Substitutions in a minibinder against an N5-carboxyaminoimidazole ribonucleotide synthase domain protein

The target was an N5-carboxyaminoimidazole ribonucleotide synthase domain protein from Actinomycetes.

Target sequence: MMAVPSSRTPIVVPLVAMVGGGQLARMTHQAAIALGQNLRVLATSADESAAQVTPNVVIGSHTDIDDLRRVAAGAHVLTFDHEHVPTELLEKLVAEGVNVAPPPQALVHARTSS

Starting binder: NPERAIRERARVNLAKIYVTAALNAEDAKDRSRLVPLFRGVLPILKQSPDPEVRREAEELERRLQ

Backbone model:
Amino acid sequence: MMAVPSSRTPIVVPLVAMVGGGQLARMTHQAAIALGQNLRVLATSADESAAQVTPNVVIGSHTDIDDLRRVAAGAHVLTFDHEHVPTELLEKLVAEGVNVAPPPQALVHARTSS
Amino acid sequence: NPERAIRERARVNLAKIYVTAALNAEDAKDRSRLVPLFRGVLPILKQSPDPEVRREAEELERRLQ
């Protein structure tokens, strides 16, 4: 069986942005590597668990809309370590065209039964 | 629309990440934090106009059950 010539079309690996640098982000990063996915993390310091193992880190606060914009810039989806990112900020990002997943309402249900 | 397609692929990839992390979790606490994130993305994927995306979503759901 002869090898088929490969396509010249570049493979685009989507960029996943994650708000949170803790243990959940670390587990997510380990899964991302196993799947060949590209992950960027917003962490509060370089010493956080995920920030120590993730090559693509933005240092900032999950309560600062400008830091959220920085981690989301150029990413194809933004997710979060279901920590306390204010729903108002996530909704603002959605209004600006950021692909926030899960939708903010879905996470509120999952975190609490309200 | 190529931007809409890559954003949809990104959601599928995110769902794969969450399922993989949840299946690898050794602690029930960690799993309980990851499953809701997957379940929050799942409905969007199940309603995709792309039948391949819908199929992938159903497969991921089965892997977690």

All structures and binding changes here were computed, and none was checked by experiment.

The first candidate combined A10V in binder helix 1 with L37M in helix 2. A10 had rested against target P14, H76 and V77, and L37 against target L24 and P102. The pair was predicted to be harmless but no improvement, so the starting design remained the current lead. V10 kept the same neighbours, while M37 traded L24 for target F80, H82 and L107. Binder I6 and R7 lost contacts, possibly cancelling any gain.

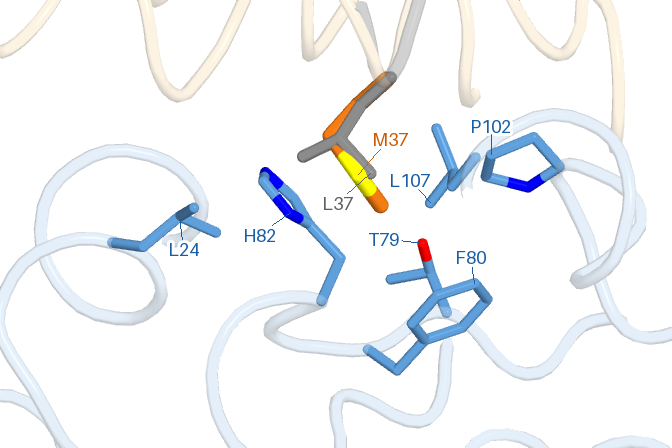
L37M near target L24, F80, H82, P102 and L107, with the old side chain gray, the new one orange and target residues blue. Only one of the repeated predictions is pictured each time, with dashes for its possible hydrogen bonds; the text follows the consensus of the predictions, so the two can differ.

L34F enlarged a helix 2 leucine that touched target L24 and M27. The predicted effect was strongly negative. No reliable binding arrangement emerged, so contacts could not show why the ring fared badly in this background.

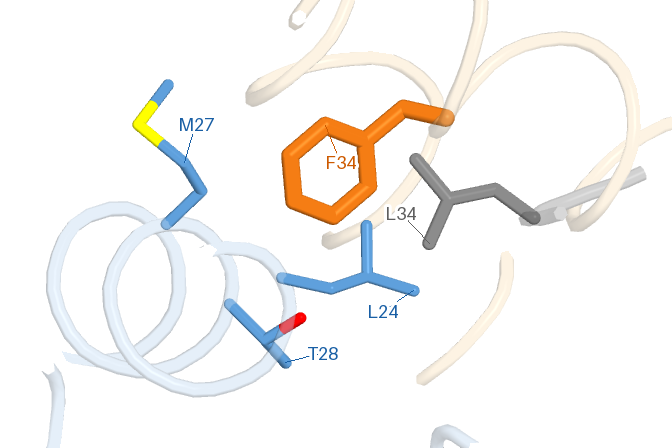
L34F beside target L24, M27 and T28.

R11Y replaced a helix 1 arginine that hydrogen-bonded to target N99. It was predicted to be harmful. The binder docked differently, with Y11 against target A31 and L35, perhaps because the ring preferred that nonpolar patch.

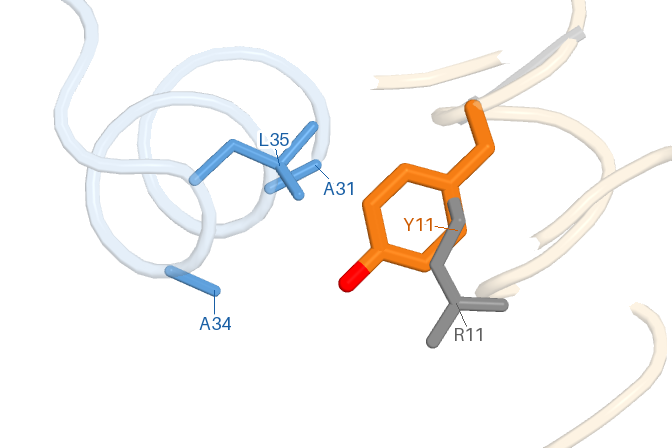
R11Y near target A31, A34 and L35, with the old binder overlaid on the new pose.

R11K swapped that same N99-bonding arginine for a shorter cation. This was predicted to be tolerated, and the current lead stood. K11 lost the bond but leaned on target A101, suggesting that the bond itself was dispensable.

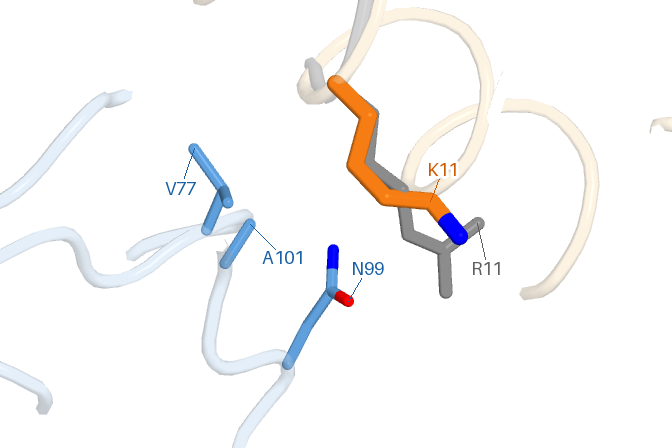
R11K among target V77, N99 and A101.

The next candidate paired R7L with P36M. In helix 1, R7 had hydrogen-bonded to the target G97 backbone and, through its own backbone, to target N99. In helix 2, P36 had touched target A110. Together the substitutions were predicted to be very damaging, and the binder could not be placed with confidence. Leucine's side chain cannot hydrogen-bond, a plausible cause, although removing the proline could also have altered helix 2.

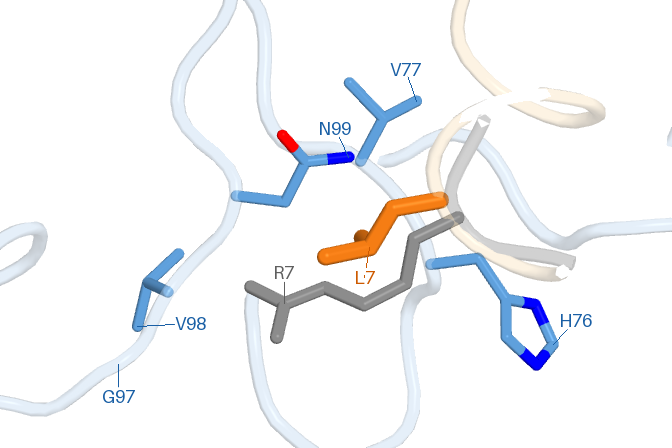
R7L near target G97, V98 and N99, with the variant overlaid on the earlier pose.

D30F put an aromatic ring in helix 2, where aspartate had lain against target M27. The predicted effect was positive, and this candidate became the current lead. F30 reached target Q23, L24 and M27, a largely greasy surface that probably suited a ring better than a charge that prefers water.

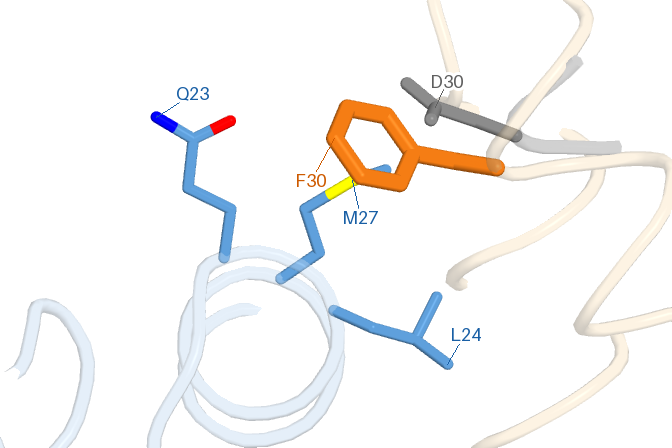
D30F beside target Q23, L24 and M27.

N13T and Y18F were then made together in helix 1, where N13 had hydrogen-bonded to target Q37 and Y18 to target T79. The pair was predicted to be advantageous and joined D30F in the current lead. Both new residues touched the same partners without those bonds, while binder I6 and R9 left target P14. The bonds may not have repaid the cost of stripping water from polar groups, but neither substitution could be credited alone.

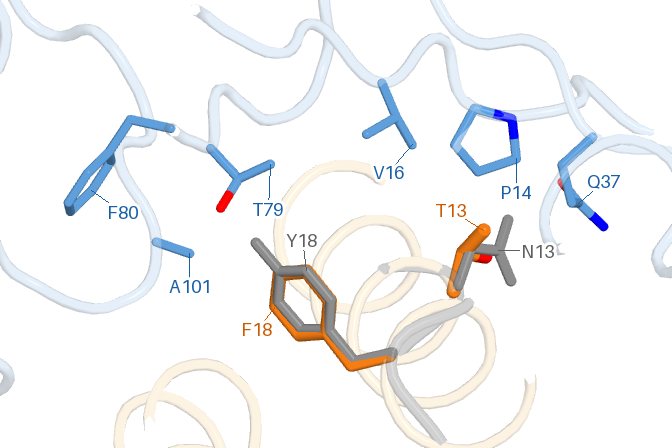
N13T and Y18F with target Q37, T79 and their neighbours.

Another candidate combined T13S with L34F. In the current lead, T13 touched target Q37, and L34 touched target L24. The predicted effect was neutral, so neither was kept. S13 hydrogen-bonded to Q37, F34 met target L24 and M27, and binder R33 gained a salt bridge to target E83. Given its earlier result, phenylalanine at 34 seemed to depend on the surrounding sequence.

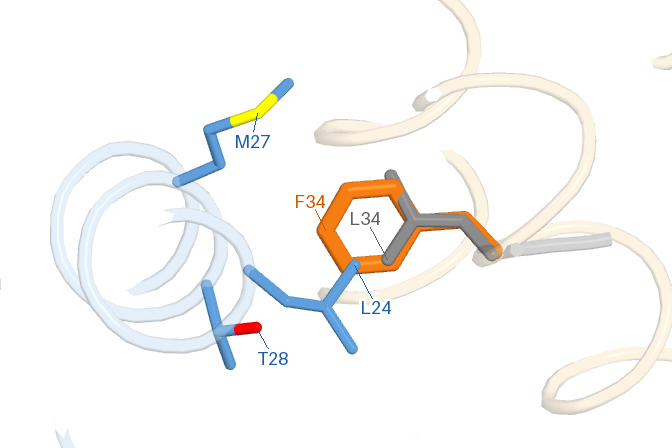
L34F, made alongside T13S, near target L24, M27 and T28.

K16M and R33T removed two positive charges. K16 in helix 1 had only grazed target L35, whereas R33 in helix 2 lay on target L24 and formed a salt bridge with target D81. This candidate was predicted to be severely harmful. M16 stayed peripheral, and T33 kept only the L24 contact, making the lost salt bridge the likelier cause, though it was not tested separately.

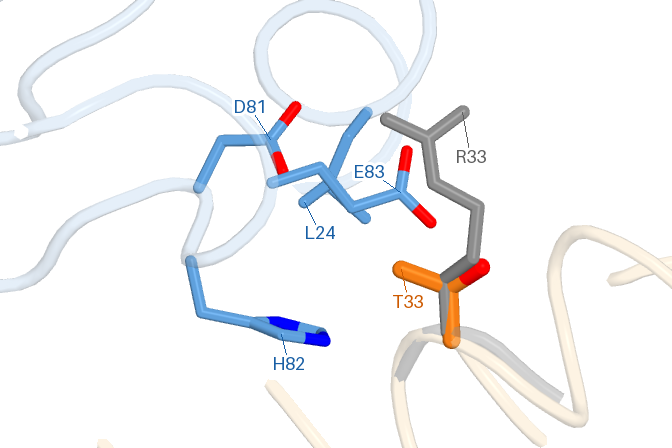
R33T near target L24, D81 and E83.

I6R introduced a charge early in helix 1, where isoleucine rested on target H76. It was predicted to be damaging. R6 still met H76, but binder A10 lost contact with target P14, so the compact nonpolar residue may have seated this end of the helix better.

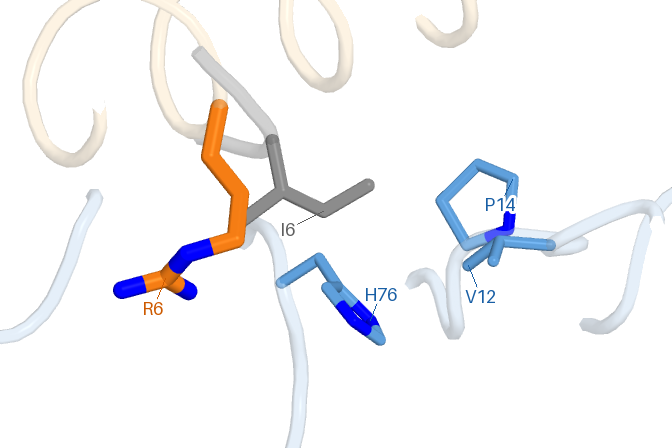
I6R beside target V12, P14 and H76.

A25T changed a binder loop residue that had barely reached target M27. The substitution was predicted to be harmless, without displacing the current lead. T25 made fuller contact with M27, apparently too small an addition to matter.

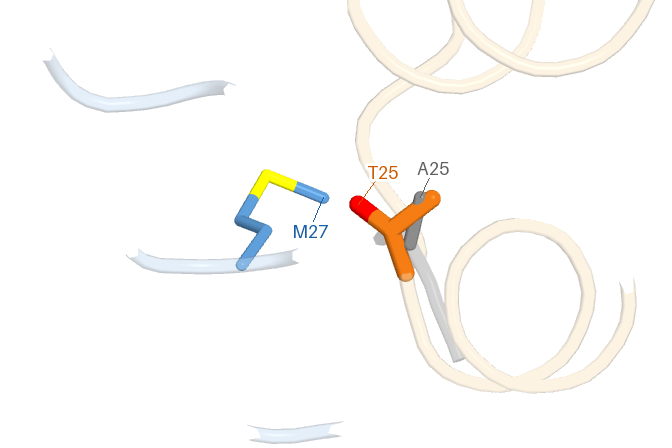
A25T beside target M27.

T20I and L37V altered both helices, where T20 had touched target A31, and L37 target H82 and P102. A large negative effect was predicted. I20 added target L35 and other helix 1 residues gained contacts, but V37 no longer reached H82. Valine's shorter reach and poorer fit to helices may have been responsible, or the bulkier I20 may have changed how the binder sat.

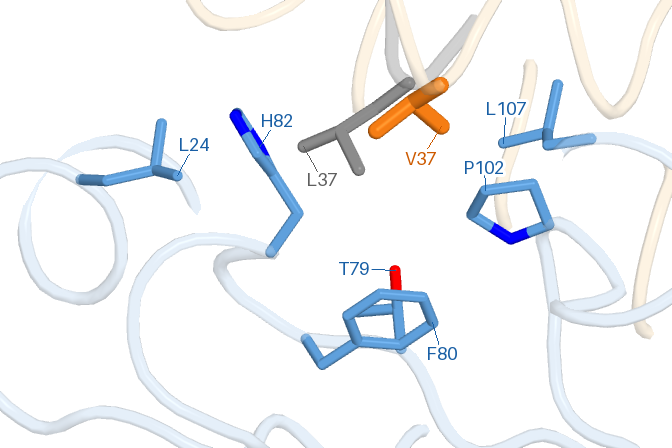
L37V with target H82, P102 and surrounding residues.

A21R was tried together with L34F. A21 in helix 1 had brushed target M27 and A31, and L34 had met target L24. The combination was predicted to be highly damaging and gave no trustworthy complex. Arginine may have crowded a nonpolar spot, but L34F had already done similar harm alone, leaving the cause unresolved.

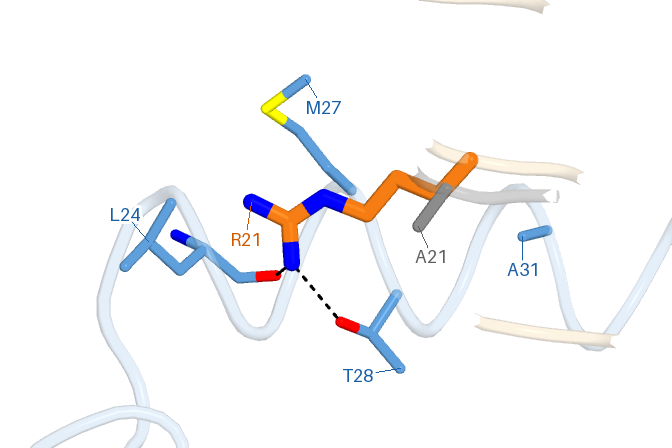
A21R near target L24, M27, T28 and A31.

I17Y and F30M exchanged two hydrophobic residues. I17 in helix 1 had nestled among target T28, A32 and L35, while F30 covered target Q23 and M27. The predicted effect was sharply negative. The binder shifted, neither new residue held a stable contact, and binder T13 left target Q37. Tyrosine was plausibly too large for its site, although F30M may have contributed.

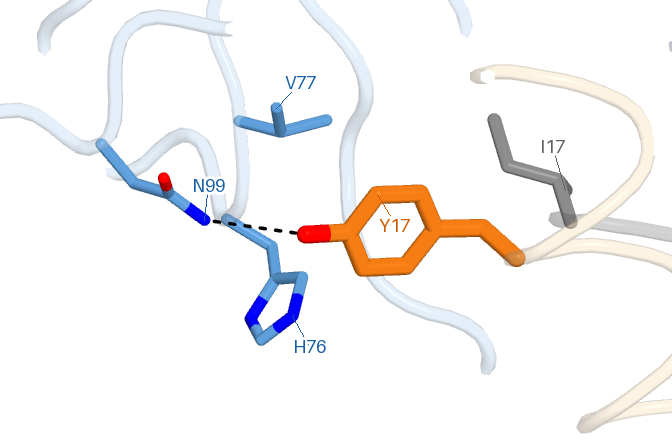
I17Y with target H76, V77 and N99, the old binder overlaid on the new pose.

L14A and F30S shrank two side chains. L14 in helix 1 had spanned target V77, T79 and A101, and F30 had lain over target Q23 and M27. The pair was predicted to be very harmful. A14 only skimmed target V16 and V77, S30 retained just M27, and binder L37 lost target P102. Reduced nonpolar burial was the likely cause, with each substitution's share unknown.

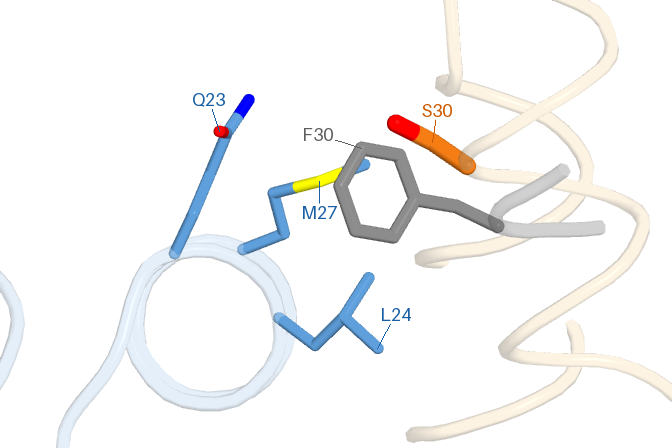
F30S beside target Q23, L24 and M27.

R33K kept the charge of the arginine that touched target L24 and paired with target D81. It was predicted to be tolerated, leaving the current lead unchanged. K33 still met L24 and paired with target E83 instead, suggesting that either acid could serve.

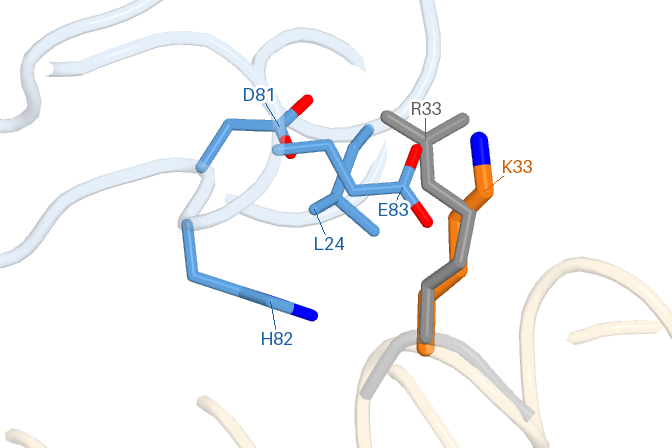
R33K near target L24, D81 and E83.

A10D came with F30I. A10 had sat against target P14, H76 and V77, and F30 against target Q23 and M27. The predicted effect was negative. D10 lost P14 and binder I6 lost H76, although I30 touched target Q23, L24 and M27, and binder R11 and R33 gained polar interactions. Partly burying aspartate may have outweighed those gains, but so might losing the ring.

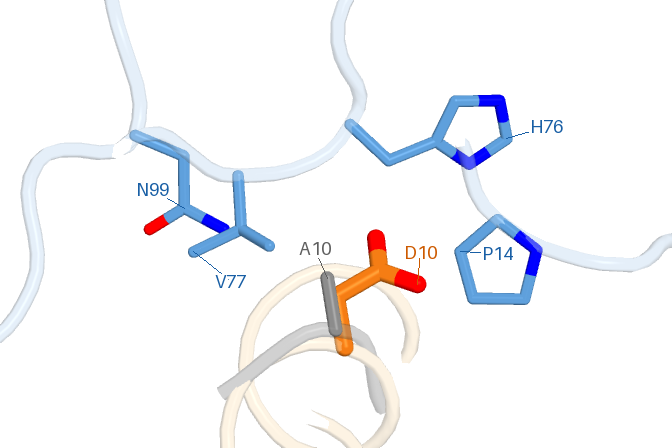
A10D among target P14, H76, V77 and N99.

The best design overall carried N13T, Y18F and D30F, and their combined predicted effect relative to the start was strongly positive.

Final binder: NPERAIRERARVTLAKIFVTAALNAEDAKFRSRLVPLFRGVLPILKQSPDPEVRREAEELERRLQ

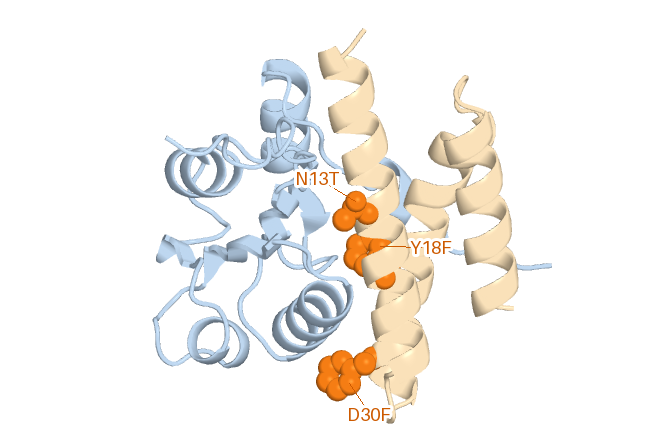
The final complex, with the target pale blue, the binder pale orange and the side chains from N13T, Y18F and D30F as orange spheres.

The predictions favored a mostly nonpolar face across both binder helices. On helix 1, that meant I6 and a small uncharged residue at 10 near target H76, L14 on target V77, T79 and A101, and I17 among target T28, A32 and L35, with T13 and F18 preferred as a pair. On helix 2, they favored phenylalanine at 30 over target Q23 and M27, leucine as the safer choice at 34, and a long nonpolar residue at 37, with V41 and I44 extending the contact along target A101 to P103.

The favored designs also kept binder R7 bonded to target G97 and N99, and a positive charge at binder position 33 near target D81 or E83. Lysine could replace arginine at 11 or 33. The predictions argued against arginine at 6 and tyrosine at 11. Less certainly, because the evidence came from paired substitutions, they discouraged charge at 10 or 21, an aromatic ring at 17, and smaller side chains at 14, 30 or 37. Extra contacts alone were a poor guide to predicted binding.